User: How does a small helical protein grip a site where bulky hydrophobic side chains sit among charged and polar groups? It has to cover the former without stranding the latter away from water or a partner. The target is adenosylcobinamide kinase from Halobacillus, and the binder has 94 residues.

Target sequence: MDFITGGAHNGKLAWALQHYEGEAAVIRQRNAFDKGAASLVIVDQVETMIGERNDAQKFFQKLMDWERDNDVRQLVFIGTDITSGIVPMEAKDRKWRDDVGFQYQQFMKDAEAVYRIWFGIPQQIK

Starting binder sequence: QKDLDDRLDEFSAILSKKIKEVFKELEDIDDKEEFFEIMEKLQNEAIEEFKEEKGINDEDIIEKILEETESNFSEFYYLIKELKKQKEYYKKHQ

The two are predicted to dock like this:
């Protein structure tokens, strides 16, 4: 599994679609994976899933298990770095930022490669 | 808000292309203020192309795009400096 982060609207998904070969199933909600036979799965906007879903961790683990079950499968998680304070956030968003931060640390630990994208420029940090 | 997000993505694509065209020049700039001057020049070129291509003249939308983009300049400067250090490290291992 690989993890991609970086600034909002900085071309993370577009870069991933050019970087990884093959037909990708792009998931921004859980429905695209359930219907596809793709061997490449890209989960975009994971920070939004964490904020909107109480089952986000189970969903991510299910996808990592799916990748592990077949060596031709590849999984990519994409999440915006929300800790920079680029967008004003209400006080209720502190738990969300903490939850996203903890999940990103787990992605960085578990990933084979980690990238940061700014203005379409990749930096491999793992 | 959905419309602004779409416009930010569209503008970011134009700006990213211009950055890639001059990326080697950006890598060699050590002075942060000089780096920002060049980034502002690229941003100005990209916003004029964006306005022409999309037919957008709404000053409020344009201002929000520029503010959002400029807020990322500092992080981009440090990313470029780290990329240059990584390239120098790999040269030592050849």
């Amino acid at each position: 599994m690989d993890f991609i982060t970086g600034g909002a609207h900085n071309g993370k998904l577009a870069w991933a679609l050019q970087h990884y070969e093959g037909e990708a199933a792009v998931i921004r909600q859980r429905n695209a994976f359930d219907k596809g036979a793709a061997s490449l799965v890209i989960v975009d906007q994971v920070e939004t899933m964490i904020g909107e879903r109480n089952d986000a961790q189970k969903f991510f683990q299910k996808l990592m298990d799916w990748e592990r079950d077949n060596d031709v499968r590849q999984l990519v998680f994409i999440g915006t770095d929300i800790t920079s304070g680029i967008v004003p956030m209400e006080a209720k968003d502190r738990k969300w930022r903490d939850d996203v931060g903890f999940q990103y640390q787990q992605f960085m630990k578990d990933a084979e490669a980690v990238y940061r994208i700014w203005f379409g420029i990749p930096q491999q940090i793992k | 808000q959905k419309d602004l997000d779409d416009r930010l993505d569209e503008f970011s694509a134009i700006l990213s292309k211009k950055i890639k065209e001059v990326f080697k020049e950006l890598e060699d700039i050590d002075d942060k203020e000089e780096f920002f001057e060049i980034m502002e020049k690229l941003q100005n070129e990209a916003i004029e192309e964006f306005k022409e291509e999309k037919g957008i003249n709404d000053e409020d939308i344009i201002e929000k795009i520029l503010e959002e983009t400029e807020s990322n300049f500092s992080e981009f400067y440090y990313l470029i400096k780290e990329l240059k250090k990584q390239k120098e490290y790999y040269k030592k291992h050849q």

Advisor: The target offers W118 and I121 on strands and F119 in a loop, bordered by R116, Q123 and H9. The binder meets them mainly with its first and third helices. All structures and binding effects described here are computed, not measured. Each candidate is compared with the incumbent, the best design so far.

User: In the binder, L15 rests against target F119, and E82 grazes target Q123. What do L15S and E82M do?

Advisor: The candidate is a poorer predicted binder, with no reliable placement on the target. Small, polar serine may leave F119 uncovered, but the two edits cannot be separated.

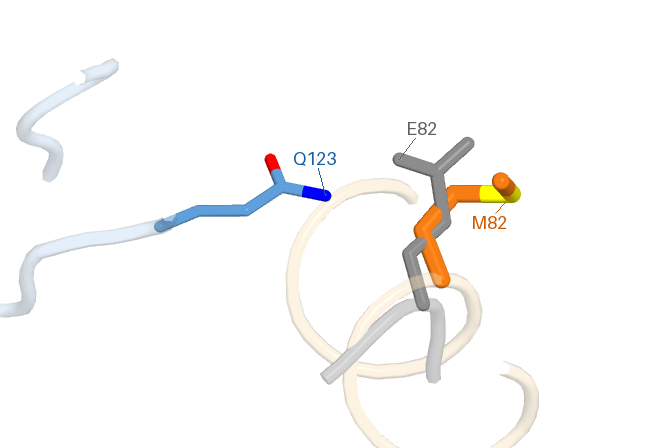
Binder edit E82M near target Q123, with the old side chain gray, the new one orange and target residues blue. Each close-up shows one of several predicted models, with close polar atoms joined by dashes; the text follows the consensus of the predictions, so the two can differ.

User: What about L15I with F76T? Binder L15 meets target F119, while F76, on the third helix, contacts target W118, F119 and I121.

Advisor: The predicted effect is negative, and again the binding geometry is uncertain. Threonine probably cannot span the surface a phenyl ring covers, and both new residues branch near the backbone, which helices tend to disfavor.

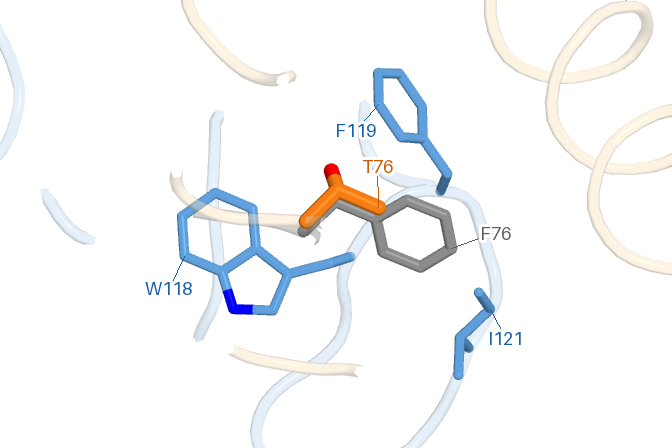
Binder edit F76T with target W118, F119 and I121.

User: Binder F23, on the first helix, lies against target I121. How does F23L fare?

Advisor: It gives a predicted gain and becomes the incumbent. Leucine keeps the I121 contact, so the contacts alone don't explain the difference. A smaller aliphatic side chain may simply fit there more comfortably than a rigid ring.

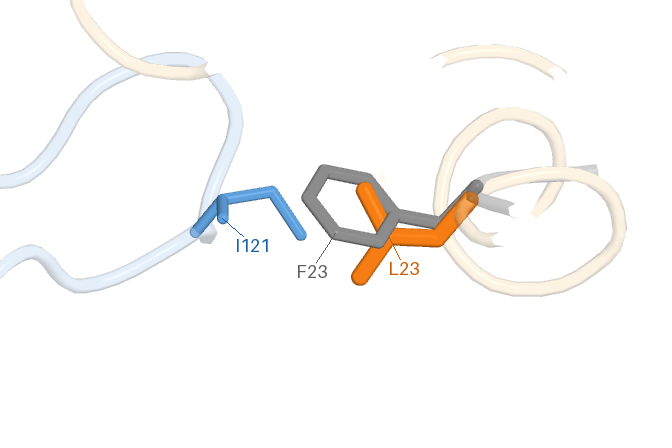
Binder edit F23L beside target I121.

User: Next are S16N and L79F. Binder S16 hydrogen-bonds to the backbone of target F119, and L79 touches target W118 and Q123.

Advisor: Together they are predicted to stabilize the complex, and both carry forward. N16 lies against target F119 and G120, while F79 reaches target R116, W118, I121 and Q123. Binder Q86 gains a hydrogen bond to Q123, though binder D9 and K20 lose their packing against target H9 and I121, respectively. The larger ring plausibly covers the strands better, but neither edit is tested alone.

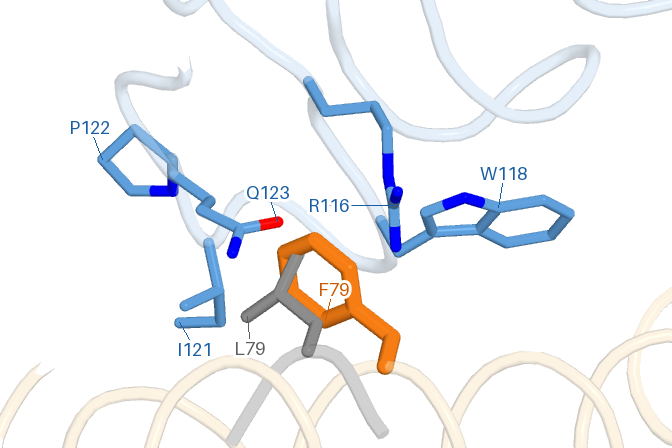
Binder edit L79F among target R116, W118, I121 and Q123.

User: Binder D9 hydrogen-bonds to target H9, and K20 only brushes target I121. What happens with D9E and K20Q?

Advisor: That is a predicted loss. E9 still bonds to H9 and also packs against it, Q20 skims target G120 and I121, and binder D5 loses its hydrogen bond to H9. The longer acid may disturb the arrangement around the histidine, although the cause is unclear.

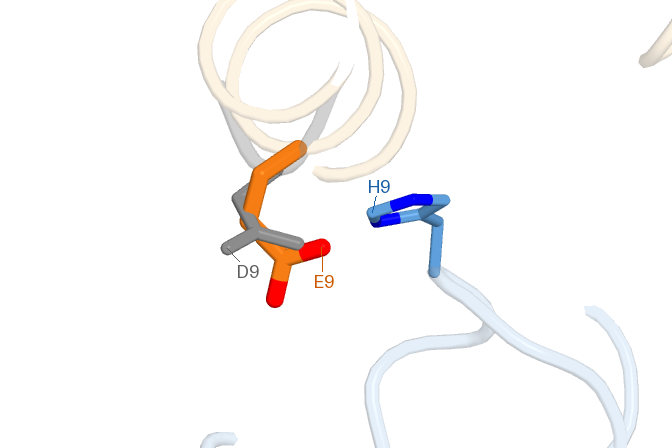
Binder edit D9E beside target H9.

User: Suppose K20Q comes with L15R and N72E. Binder K20 skims target I121, L15 covers target F119, and N72 meets target W118 and F119.

Advisor: The candidate is a far poorer predicted binder. R15 still touches F119 and Q20 settles against I121, but E72 keeps only W118. Binder T69 also leaves F119, and D5 loses its bond to target H9. Placing charged groups around a hydrophobic ring probably costs them favorable contact with water.

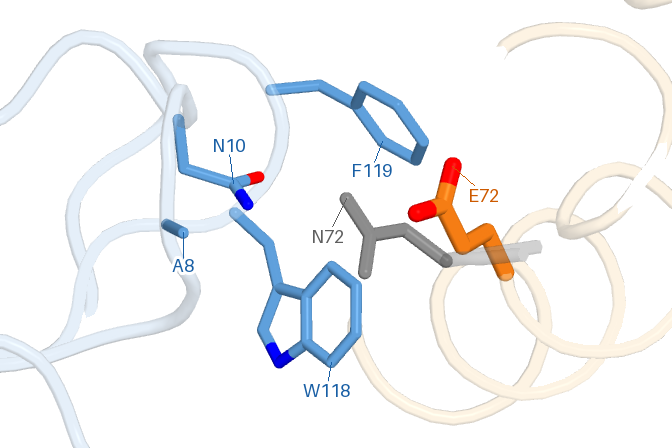
Binder edit N72E with target N10, W118 and F119.

User: And K32E, F36I and E75G? Binder K32 and F36, on the second helix, have no consistent target contact, while E75 leans on target W118.

Advisor: These are predicted to destabilize the complex. E32 and I36 still make no lasting contact, G75 hardly reaches W118, and binder Q86 loses its bond to target Q123. Glycine removes packing surface and may loosen the helix, though the other edits could also affect the binder's fold.

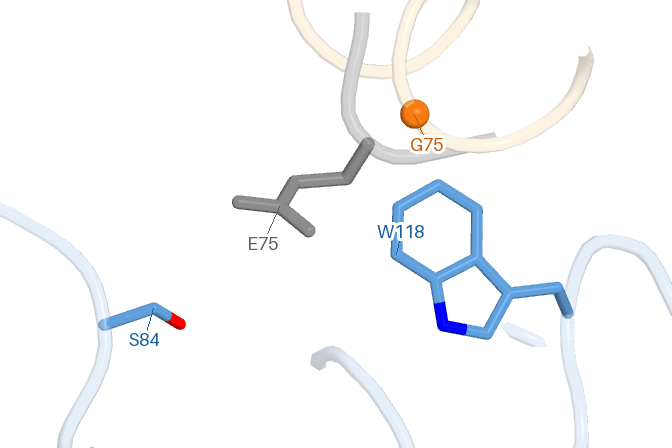
Binder edit E75G near target S84 and W118.

User: Binder F76 spans target W118, F119 and I121, and L83 touches target Q123. What comes of F76H with L83H?

Advisor: A large predicted loss follows, with no dependable bound arrangement to inspect. Histidine is aromatic but much more polar than phenylalanine, so it may suit that hydrophobic patch badly. L83H could contribute too.

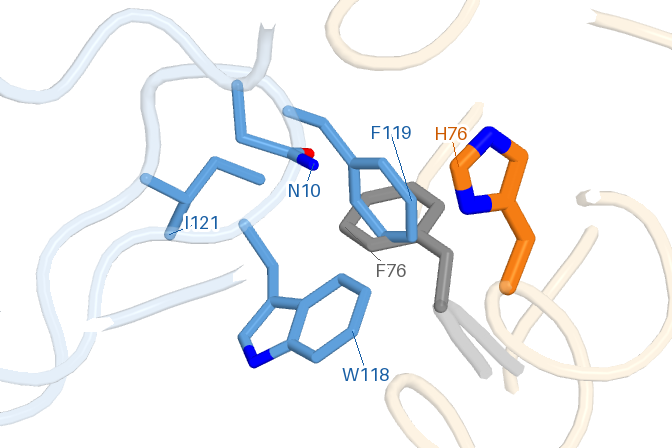
Binder edit F76H with target N10, W118, F119 and I121.

User: Consider I19V, N72E and E75G. Binder I19 contacts target F119 and I121, N72 contacts target W118 and F119, and E75 also meets W118.

Advisor: The combined predicted effect is negative. V19 keeps the same partners, E72 retains F119 and trades W118 for a hydrogen bond to target N10, and G75 scarcely touches W118. The new bond may not repay the reduced cover on the tryptophan.

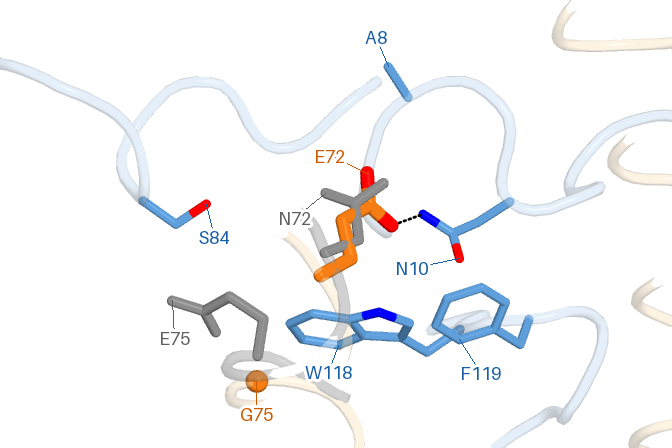
Binder edits N72E and E75G near target N10, S84, W118 and F119.

User: What of N72Q, F76L and E82F? Binder N72 and F76 both meet target W118 and F119, F76 also reaches target I121, and in the incumbent E82 forms a salt bridge with target R116.

Advisor: They are predicted to destabilize the complex severely. Q72 adds a hydrogen bond to target N10, but L76 retains only F119, and F82 lies against target Q123 with the salt bridge gone. Binder I80 gains I121 as I19 loses it, while binder F79 loses R116 and Q86 its bond to Q123. Shrinking a central side chain while removing a charge pair may unsettle the whole strand contact.

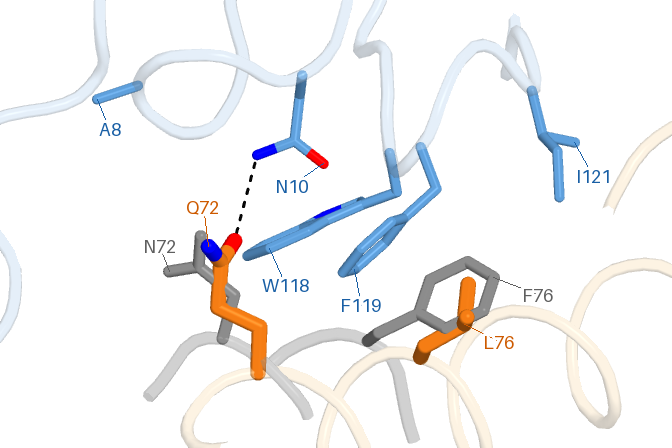
Binder edits N72Q and F76L with target N10, W118, F119 and I121.

User: How does L15R do alone, replacing the binder leucine that covers target F119?

Advisor: It makes a poorer predicted binder. Arginine still contacts F119 and adds a hydrogen bond to the backbone of target H9. However, binder T69 loses F119, and binder D5 and Q86 lose their bonds to target H9 and Q123. Along with the serine candidate, this suggests that position 15 favors a nonpolar side chain.

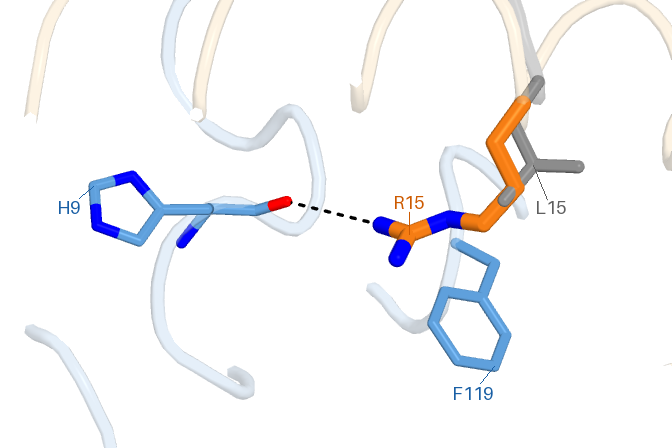
Binder edit L15R with target H9 and F119.

User: Binder L23 touches target I121, and F76 covers target W118, F119 and I121. What if the reversal L23F accompanies F76H?

Advisor: The predicted effect is strongly negative, and the binder has no trustworthy position on the target. Undoing an earlier gain probably contributes, but both candidates containing H76 fare very badly, which casts suspicion on a polar ring there.

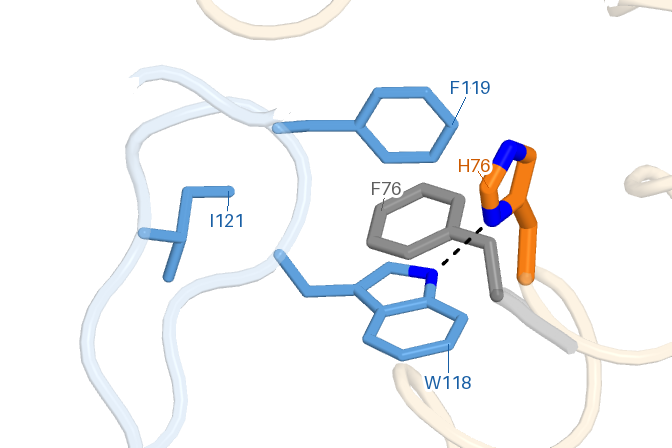
Binder edit F76H beside target W118, F119 and I121.

User: What does E75G do by itself, given that binder E75 rests on target W118?

Advisor: The result is a predicted loss. Glycine makes only glancing contact with W118, and no other contact is lost. Position 75 seems to need a side chain, whether to cover the tryptophan, steady the helix or both.

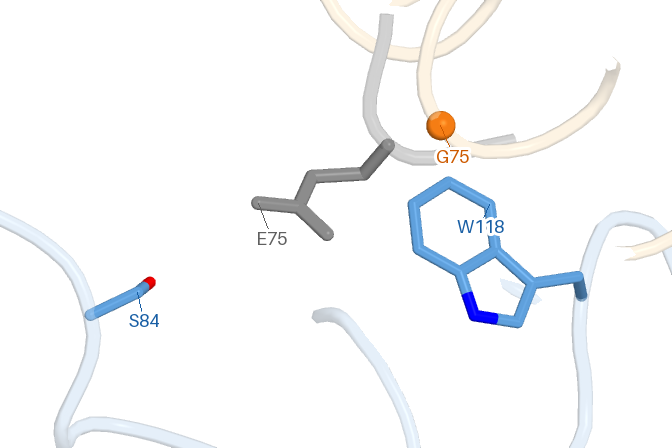
Binder edit E75G with target S84 and W118.

User: Binder S71 sits on the third helix without a regular target partner. What about S71A?

Advisor: Predicted binding is essentially unchanged, so the incumbent stays. Alanine finds no partner either, and the serine hydroxyl appears dispensable.

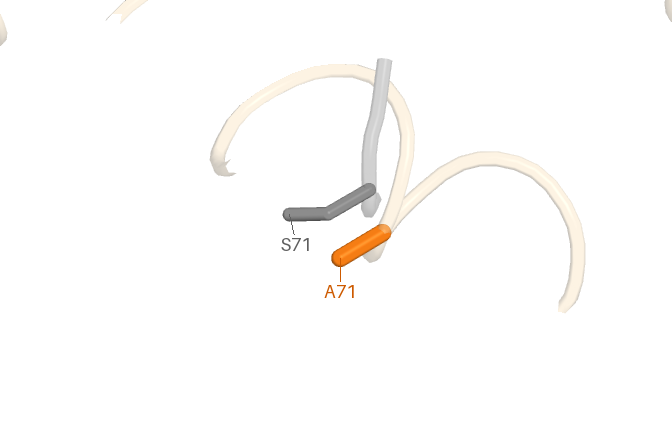
Binder edit S71A, with no target residue close enough to draw.

User: Now S71A comes with S12G and I19V. Binder S71 is off the interface, S12 hydrogen-bonds to the backbone of target H9, and I19 meets target F119 and I121.

Advisor: This candidate is a better predicted binder, and all three edits enter the incumbent. V19 keeps both partners, A71 has none, G12 only grazes H9, and binder D5 loses its bond to H9. The contacts don't explain the gain, though smaller side chains might let the first helix sit more comfortably. The D5 bond, also lost in several poorer candidates, is apparently not essential.

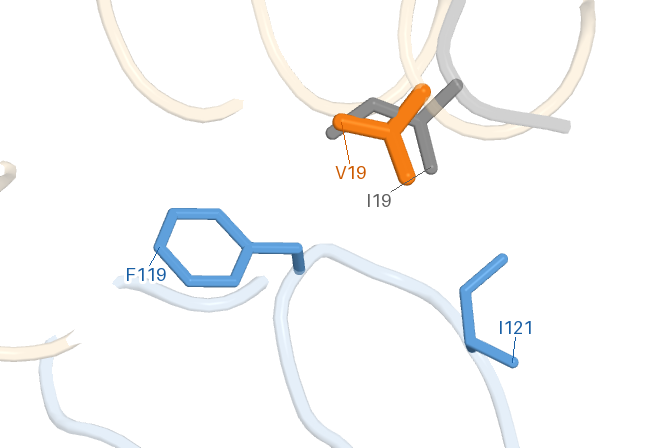
Binder edit I19V beside target F119 and I121.

User: Binder F76 still spans target W118, F119 and I121. How does F76L fare alone?

Advisor: It is predicted to destabilize the complex. Leucine holds only F119, and binder T69 loses contact with that same ring. This isolated edit suggests that hydrophobicity is not enough here, and that the breadth of phenylalanine matters.

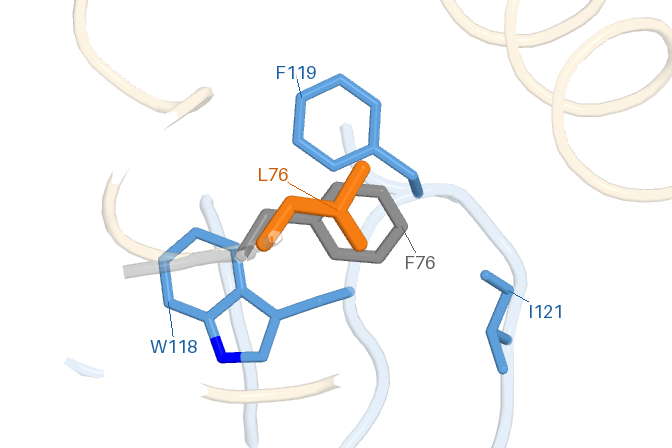
Binder edit F76L with target W118, F119 and I121.

User: In the present incumbent, binder E75 lies on target W118 and forms a salt bridge with target R116, while E82 just brushes target Q123. What do E75T and E82D bring?

Advisor: They bring a predicted gain, and both are kept. T75 stays against W118 and hydrogen-bonds to target S84, to which binder N72 now bonds as well. D82 takes over the R116 salt bridge and hydrogen-bonds to Q123. The shorter side chains seem to divide the polar partners more effectively, though their separate contributions are unknown.

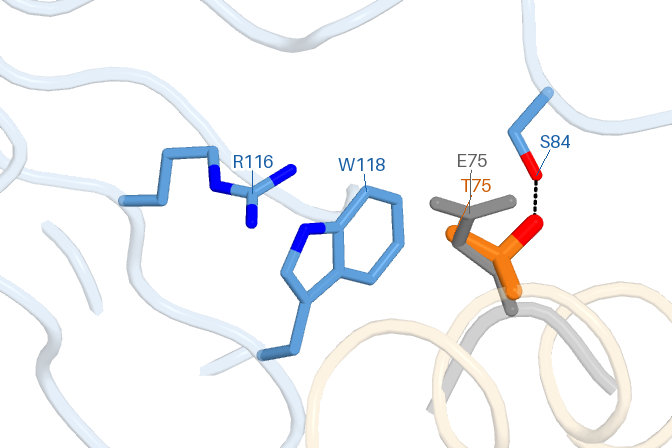
Binder edit E75T among target S84, R116 and W118.

User: Binder K20 makes marginal contact with target I121. What is the effect of K20Q alone?

Advisor: The predicted effect is about neutral, and K20 remains. Glutamine skims I121 just as lysine does, so the charge seems to matter little. That hints that the earlier losses involving K20Q come from its companion edits, although the incumbent has since changed.

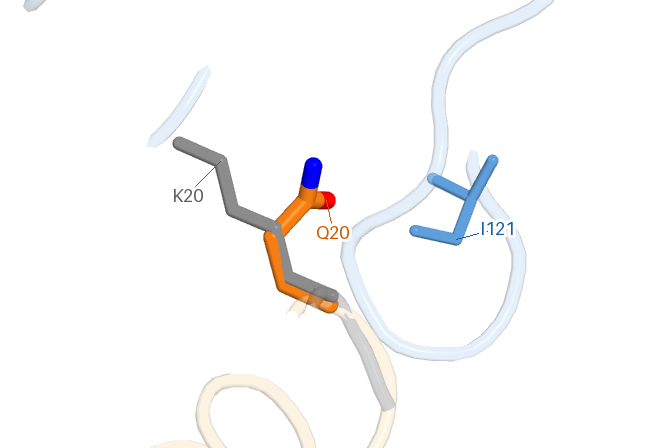
Binder edit K20Q near target I121.

User: Which design is best overall?

Advisor: It is the incumbent carrying S12G, S16N, I19V, F23L, S71A, E75T, L79F and E82D. It is a far better predicted binder than the start, and its interface is modelled with confidence.

Final binder sequence: QKDLDDRLDEFGAILNKKVKEVLKELEDIDDKEEFFEIMEKLQNEAIEEFKEEKGINDEDIIEKILEETEANFSTFYYFIKDLKKQKEYYKKHQ

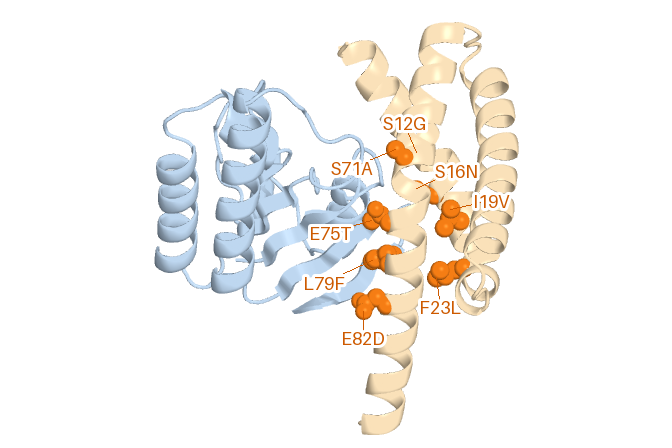
The whole final complex, with the target pale blue, the binder pale orange and side chains that differ from the start as orange spheres.

User: So what does this target want from a binder?

Advisor: The predictions favor well-fitted, largely nonpolar cover over target W118, F119 and I121. Binder F76 spans that patch, and F79 extends the cover toward target R116 and Q123. Aliphatic binder residues L15, V19 and L23 flank it, while binder N16, M39, T69, N72 and F73 help enclose F119. Size depends on position, since leucine is favored over phenylalanine at 23 and the reverse holds at 76.

Around the edge, the favored design matches polar partners. Binder N72 and T75 bond to target S84, the short acid D82 pairs with target R116, and binder D82 and Q86 bond to target Q123. On the first helix, binder D9 bonds to target H9, and N16 to the backbone of target N10. Several of these residues arrive through combined edits, so their individual worth is less certain.

The predictions disfavor smaller or more polar side chains at binder position 76, arginine at 15 and glycine at 75. Candidates with longer side chains at 72 also lose, though always alongside other edits. A new hydrogen bond is best avoided if it comes at the cost of uncovering the target's aromatic rings.